Designing an antibody Fv against a DUF2783 protein

The target, a DUF2783 domain-containing protein from Pseudomonadota: MNNKSLNRAPNIPDPDGFYEELINAQRDLSDEQADIFVSKLALILANHVGERAVLREALGLARNNTLSMNE

The starting Fv: VH: EVQLVESGGGLVKPGGSLRLSCAASGFTFSEVSMNWVRQAPGKGLEWVGRILPQLYRYPTDYAAPVKGRFTISRDDSKNTLYLQMNSLKSEDTAVYYCTTRVFDFKRRTLSDYWGQGTLVTVSS VL: QSVLTQPPSVSGAPGQRVTISCTGSSSNIGAGYYVYWYQQLPGTAPKLIIYGNIYRASGVPDRFSASKSGPSASLAITGLQAEDEADYYCQSYDDGENPGYVFGTGTKVTVL

Computed backbone of the complex, before any changes:
């Protein structure tokens, strides 16, 4: 499916289970190593997606969601 | 500091309707999936359904025995989860719990929270 | 339509080891979804004791352990103590015709 928009519907079965897998992959890492891990994982997944328009949309969504967390 | 408090349980006749609420505090409600789990008196735990968070635009899934009769919704502005139960049957008699798993990606922890439950009795 | 099957009860004397089996299918545990274990003391809400197949939740003593093999999982309690007397449930995700979570049938642990 090579469209130019980000899929925002659920696409992973058991998404909470995957969130746990993501956390468990970082067991025993230092905080600094975990930050590096997430950056590396983001680049690996971005390369797999490969569609620049989709990646730009994801960057915007992530940025806006992060900025709205400030309380 | 995390609290989940169910309310709205009571006695209802077969075929009736009831709406349960779950008030949440102590975590970012809009970022988590929320579940309903029930337990008939003296029986085991049974998952009822869940609603995914805002990121996925709130899709729901239900256990087969309640599909078409129960509706899960949430109001993130009120930190409240709802269960609308229609066409109630005697086998729906149970304590109903709201429950969630909260993922803290910064601390890399998972926490599991349950309310104390609210009793629904469906009896003629 | 999935079922996680547990023995109805197990028992042991203080200090002994008991195990609780949890048998699933190819649409849940056998598909690789995580297994969770819950402890429910009388009159209380369930408490998560194992997540991610094998990891103890915070505050859970190391005499609780778990494993997973194929479509099955197991909880072990060593050094059995009176306070371990409770109902225990496994849980996993099922991706079959009605996707969602499924609980095991429950096991009552009795300390003799």
């Amino acid at each position: 499916m090579n469209n130019k928009s980000l899929n925002r519907a659920p696409n992973i079965p058991d998404p909470d289970g995957f969130y746990e897998e993501l956390i468990n992959a970082q067991r025993d890492l230092s905080d600094e190593q975990a930050d590096i891990f997430v950056s590396k994982l983001a680049l690996i997944l971005a390369n797999h997606v490969g569609e620049r328009a989709v990646l730009r949309e994801a960057l915007g969504l992530a940025r806006n969601n992060t900025l709205s967390m400030n309380e | 500091e995390v609290q989940l408090v169910e309310s709205g349980g009571g006695l209802v006749k077969p075929g009736g309707s009831l709406r349960l609420s779950c008030a949440a505090s102590g975590f970012t409600f809009s970022e988590v999936s929320m579940n309903w789990v029930r337990q008939a008196p003296g029986k085991g735990l049974e998952w009822v359904g869940r609603i995914l968070p805002q990121l996925y635009r709130y899709p729901t899934d239900y256990a087969a025995p309640v599909k078409g009769r129960f509706t899960i919704s949430r109001d993130d502005s009120k930190n409240t989860l709802y269960l609308q139960m229609n066409s109630l049957k005697s086998e729906d008699t149970a304590v109903y719990y709201c429950t969630t798993r909260v993922f803290d990606f910064k601390r890399r922890t998972l926490s599991d929270y349950w309310g104390q439950g609210t009793l629904v009795t469906v009896s003629s | 339509q999935s079922v996680l099957t547990q023995p109805p009860s197990v028992s042991g004397a203080p200090g002994q080891r008991v195990t609780i089996s949890c048998t699933g299918s190819s649409s849940n545990i056998g598909a690789g979804y995580y297994v969770y274990w819950y402890q429910q003391l009388p009159g209380t809400a369930p408490k998560l004791i194992i997540y991610g197949n094998i990891y103890r939740a915070s505050g859970v003593p190391d005499r609780f352990s778990a494993s997973k093999s194929g479509p099955s999982a197991s909880l072990a309690i060593t050094g059995l103590q009176a306070e371990d007397e409770a109902d225990y449930y496994c849980q996993s995700y099922d991706d079959g015709e009605n996707p969602g979570y499924v609980f095991g049938t429950g096991t009552k642990v009795t300390v003799l």

The site centres on a helical stretch from Pro15 to Gln26, with its flanking loops. Acidic Asp14, Asp16 and Glu20 lie alongside the less polar Pro10, Pro15, Tyr19 and Ile23. Binder residues carry H: (heavy chain) or L: (light chain), target residues have no prefix, and numbering runs sequentially along each chain.

All structures and binding effects here are predicted by computation, not measured in a laboratory. Each candidate is built on and compared with the current lead, initially the starting Fv.

1. H:S33R replaces a CDR-H1 serine that hydrogen-bonds to Asp16. Predicted outcome: a large loss of affinity. The candidate cannot be placed reliably on the target, so its contacts are unknown. Arginine complements aspartate in charge but may be too long for this space. The edit is dropped.

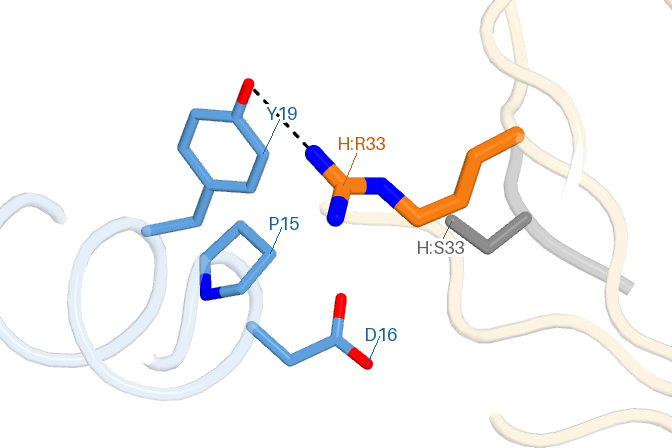
H:S33R near Pro15, Asp16 and Tyr19, with the old side chain gray, the new one orange and target residues blue. The close-ups each come from a single predicted structure, whose polar contacts are dashed; the description keeps to bonds found in a majority of the models.

2. H:L110I and L:Y93L alter residues that rest against Glu20 and Asp14, respectively. The computed binding verdict: worsened. Both contacts persist and H:Ile110 also reaches Ile23, but L:Tyr33 loses Pro13. Aliphatic groups may offer these acids little, though neither edit can be singled out. Both are dropped.

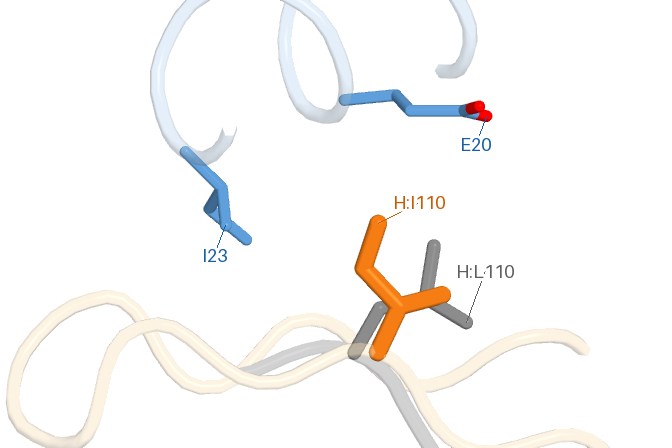
H:L110I beside Glu20 and Ile23.

3. H:R108Y replaces a CDR-H3 arginine that forms a salt bridge with Asp31, hydrogen-bonds to the Leu29 backbone and touches Gln26 and Ala34. The binder is predicted to end up binding worse. Tyrosine bonds to the Gln26 backbone and lies against Gln26 and Arg27. Salt bridges appear elsewhere, but apparently do not make up for losing Asp31 and the contacts of H:Tyr56 with Tyr19. Arginine stays.

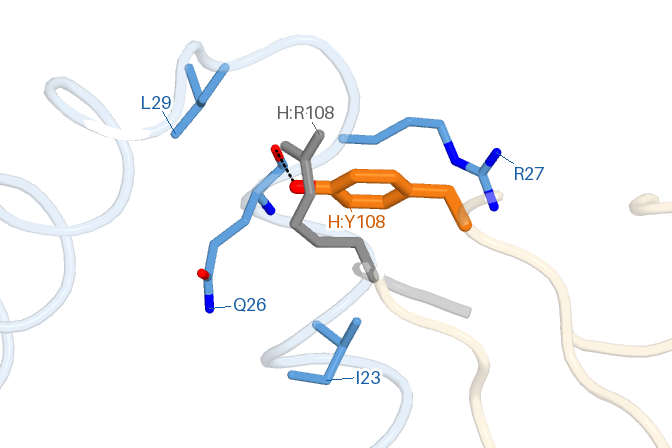
H:R108Y with Gln26, Arg27 and Leu29, the old binder overlaid on the new pose.

4. H:D112G changes a residue with no stable target contact, and L:Y55R replaces a ring lying against Asn24 and Arg27. The modelled interaction suffers. H:Gly112 makes no stable contact either, while L:Arg55 hydrogen-bonds to Asn24 but brings positive charge near Arg27. Repulsion is plausible, as is a loop loosened by glycine. Neither edit is kept.

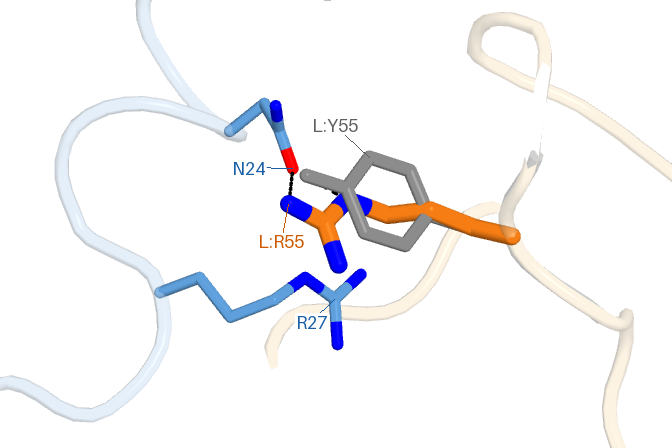
L:Y55R beside Asn24 and Arg27.

5. H:F103Y adds a hydroxyl to the CDR-H3 ring that touches Asp16, Tyr19, Glu20 and Ile23. The substitution reduces predicted affinity. Tyrosine gains a hydrogen bond to the Asp16 backbone but loses Tyr19, suggesting that broad packing matters more here than an added polar bond. Phenylalanine stays.

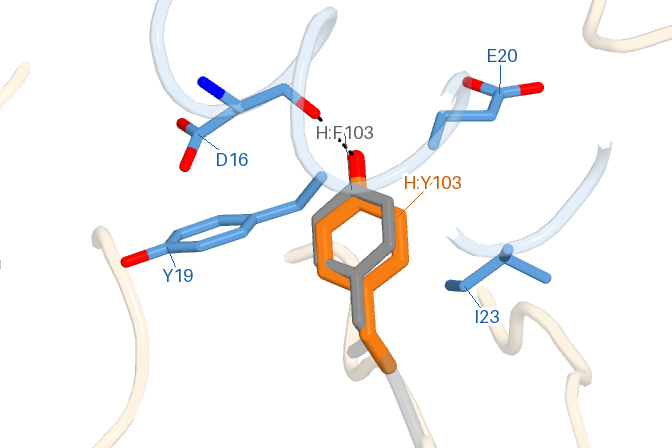
H:F103Y among Asp16, Tyr19, Glu20 and Ile23.

6. L:Y51Q replaces a framework tyrosine that leans on Glu20 and hydrogen-bonds to Arg27. What it produces is tighter predicted binding. Glutamine gives up those contacts and hydrogen-bonds to Glu20 instead. A slimmer, flexible amide probably suits this polar patch better than a ring. This candidate becomes the current lead.

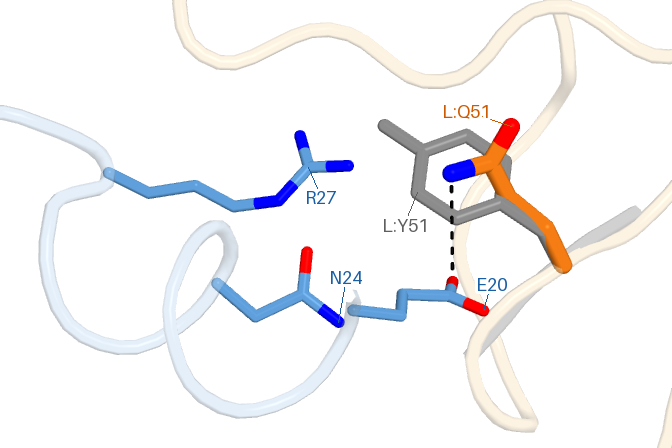
L:Y51Q near Glu20, Asn24 and Arg27.

7. H:L55F changes a CDR-H2 residue that grazes Arg8 and Tyr19, and H:L110R replaces the leucine against Glu20. Predicted outcome: a gain of affinity. H:Phe55 only brushes Arg8, Leu61 and Asn65, whereas H:Arg110 keeps the packing on Glu20 and adds a salt bridge. Glu20 loses its hydrogen bonds to L:Gly52 and L:Gln51, the latter switching to Asn24. The charge pair is the likelier cause, although the edits arrive together. Both enter the current lead.

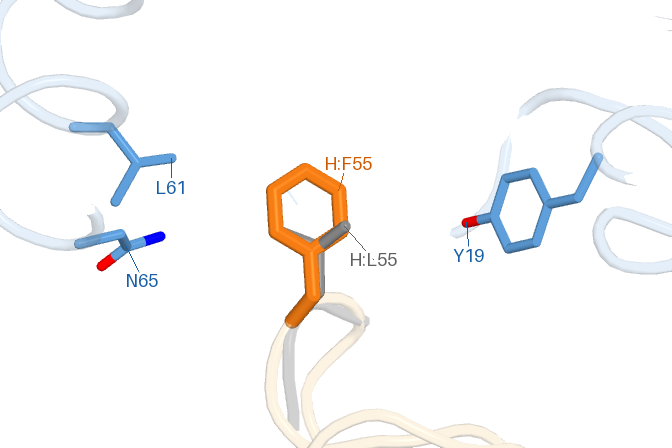
H:L55F near Tyr19, Leu61 and Asn65.

8. H:R101K changes a residue in slight contact with Asp16 and Glu20, while L:Y55R again replaces the ring against Asn24 and Arg27. The computed binding verdict: worsened. H:Lys101 grazes only Asp16, L:Arg55 bonds to Asn24 near the like-charged Arg27, and L:Gln51 loses both its contacts. Suspicion of L:Arg55 grows, but it has not been tested alone. Both edits are dropped.

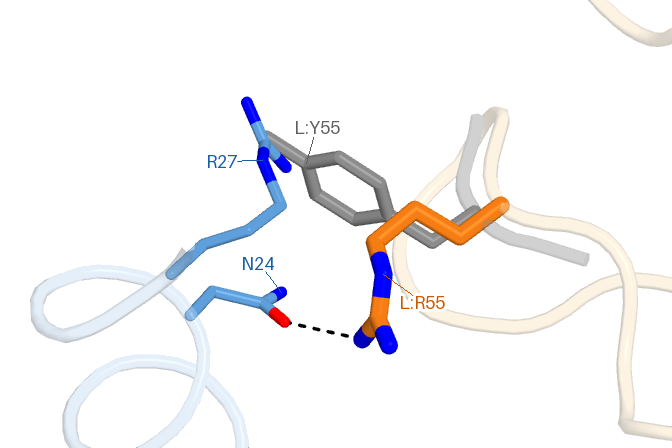
L:Y55R with Asn24 and Arg27.

9. L:Q51L replaces the amide that rests on Glu20 and hydrogen-bonds to Asn24. The binder is expected to end up binding worse. Leucine hardly reaches Glu20, and its side chain cannot hydrogen-bond. Being smaller than tyrosine thus seems insufficient without polarity. Glutamine stays.

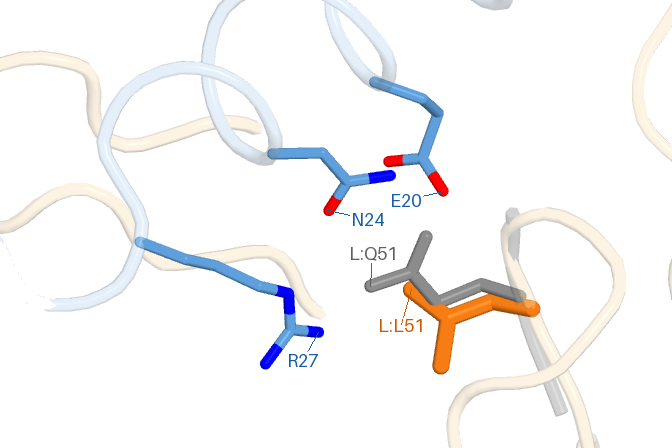
L:Q51L near Glu20, Asn24 and Arg27.

10. H:F103P replaces the ring spanning Asp16, Tyr19, Glu20 and Ile23, and H:R110L restores leucine where arginine pairs with Glu20. The modelled interaction suffers. Proline retains only Tyr19 and Ile23, and leucine touches Glu20 without a salt bridge, although H:Arg101 now forms one. Reduced packing, a constrained loop or the missing charge could each contribute. Neither edit is kept.

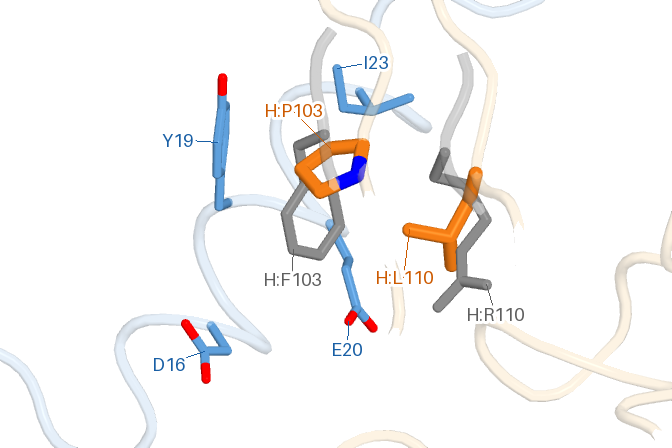
H:F103P and H:R110L with Asp16, Tyr19, Glu20 and Ile23.

11. H:F55G removes the ring that brushes Arg8, Leu61 and Asn65. The substitution is roughly neutral for predicted affinity. Glycine holds no lasting contact, so the ring appears dispensable, which points to H:Arg110 as the source of the gain in candidate 7. The current lead is unchanged.

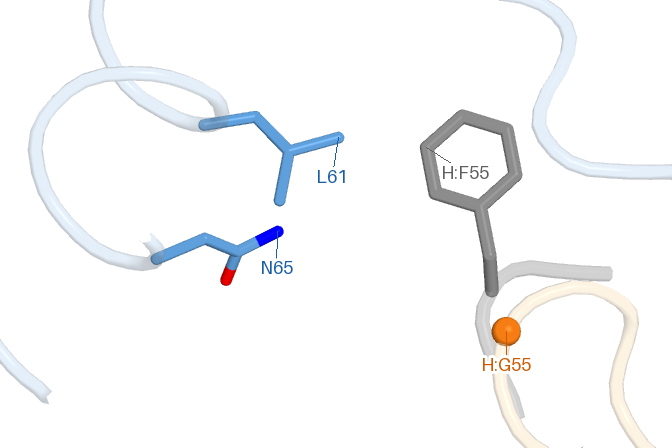
H:F55G near Leu61 and Asn65.

12. L:Y36H replaces a CDR-L1 tyrosine that both packs against Glu20 and hydrogen-bonds to it. What it produces is weaker predicted binding. Histidine keeps the bond but not the packing, and L:Tyr33 loses Pro13 and Asp14. Despite new heavy-chain salt bridges, the smaller ring seems to support this face less well. Tyrosine stays.

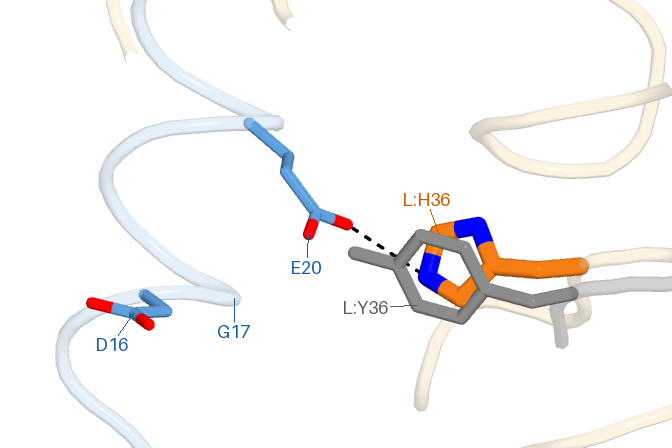
L:Y36H near Asp16, Gly17 and Glu20.

13. H:F55Y adds a hydroxyl to the ring at the fringe of Arg8, Leu61 and Asn65. Predicted outcome: essentially no change in affinity. Tyrosine lies against Arg8 and Leu61 and makes a backbone hydrogen bond with Arg8, while H:Tyr56 loses Pro15. As with glycine, this peripheral position seems to matter little. The edit is not kept.

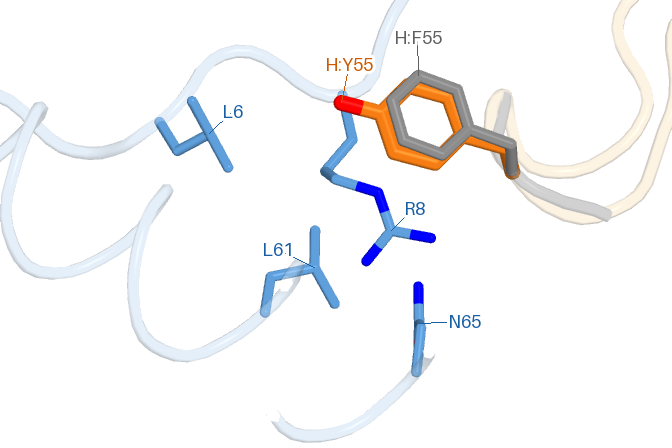
H:F55Y near Arg8, Leu61 and Asn65.

14. H:L52E replaces the CDR-H2 leucine seated on Pro10 and Pro15. The computed binding verdict: much worsened. Glutamate scarcely meets either proline, and the hydrogen bonds from H:Ser33 to Asp16 and H:Tyr56 to Tyr19 disappear. A charge on this nonpolar patch is probably costly to desolvate and unsettles its neighbours. Leucine stays.

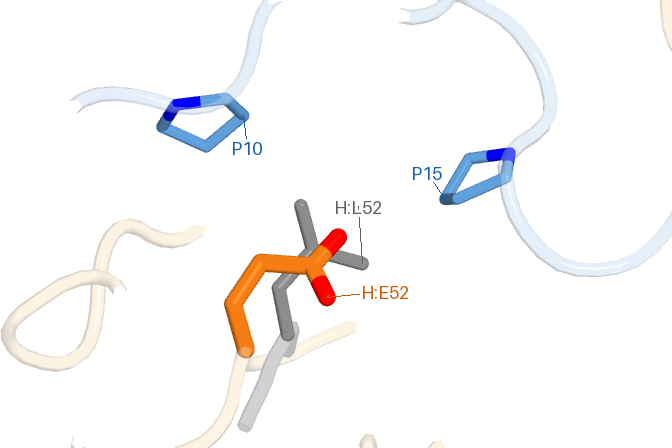
H:L52E beside Pro10 and Pro15.

15. H:Y56I replaces a ring that covers Pro10, Pro15 and Tyr19 and hydrogen-bonds to the last, while L:Y93D replaces the ring against Asp14. The binder is predicted to end up binding far worse. No trustworthy pose emerges. Lost aromatic packing and repulsion from Asp14 are both plausible, but cannot be separated. Both edits are dropped.

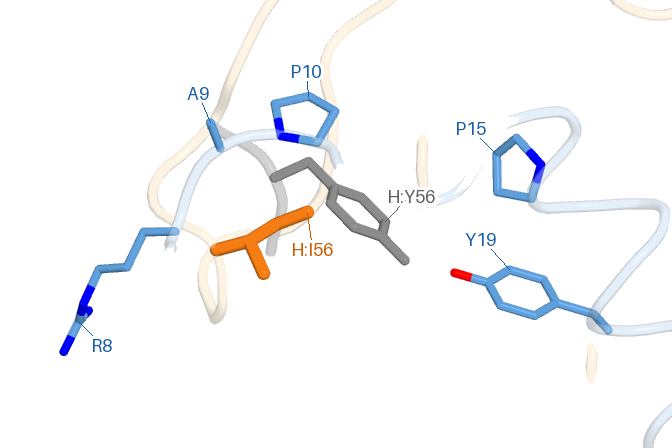
H:Y56I near Pro10, Pro15 and Tyr19.

16. L:Y36D replaces the tyrosine bonded to Glu20, and L:Y55E the one against Asn24 and Arg27. The modelled interaction suffers. L:Glu55 forms a salt bridge with Arg27, but L:Asp36 puts negative charge beside Glu20. Repulsion and the loss of two rings may outweigh the new pair. Neither edit is kept.

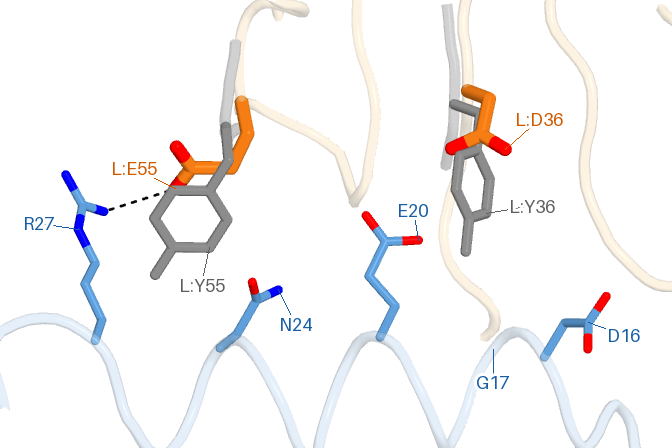
L:Y36D and L:Y55E with Glu20, Asn24 and Arg27.

The best design is candidate 7, carrying L:Y51Q, H:L55F and H:L110R: VH: EVQLVESGGGLVKPGGSLRLSCAASGFTFSEVSMNWVRQAPGKGLEWVGRILPQFYRYPTDYAAPVKGRFTISRDDSKNTLYLQMNSLKSEDTAVYYCTTRVFDFKRRTRSDYWGQGTLVTVSS VL: QSVLTQPPSVSGAPGQRVTISCTGSSSNIGAGYYVYWYQQLPGTAPKLIIQGNIYRASGVPDRFSASKSGPSASLAITGLQAEDEADYYCQSYDDGENPGYVFGTGTKVTVL

Its predicted binding is far better than that of the starting Fv, with moderate confidence in the modelled interface.

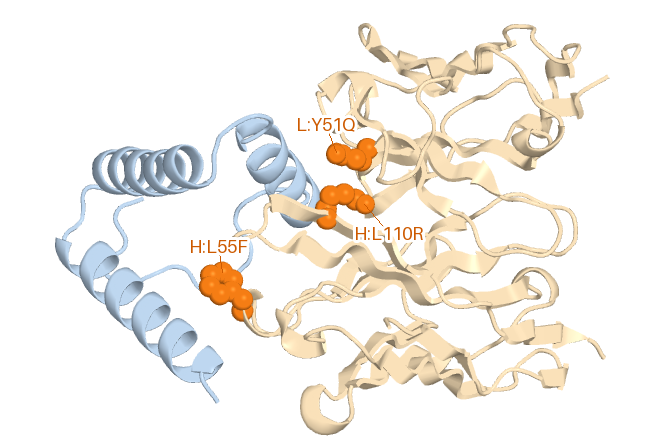
The final complex, with the target pale blue, the binder pale orange and side chains that differ from the start as orange spheres.

The predictions favor surrounding Glu20 with partners that combine packing and polarity: arginine at H:110, tyrosine at L:36 and glutamine at L:51, which also bonds to Asn24. They favor leucine at H:52 over the prolines, phenylalanine at H:103 across Tyr19 and Ile23, a small serine at H:33 by Asp16, and arginine at H:108 for Asp31. Tyrosines at H:56, L:55 and L:93 also look worth keeping, though that evidence comes only from paired edits. H:55 appears tolerant.

The predictions argue against bulk at H:33, charge against the prolines and, less directly, like charges beside Asp14, Glu20 or Arg27. An extra hydrogen bond or salt bridge is not expected to help reliably when it costs existing packing.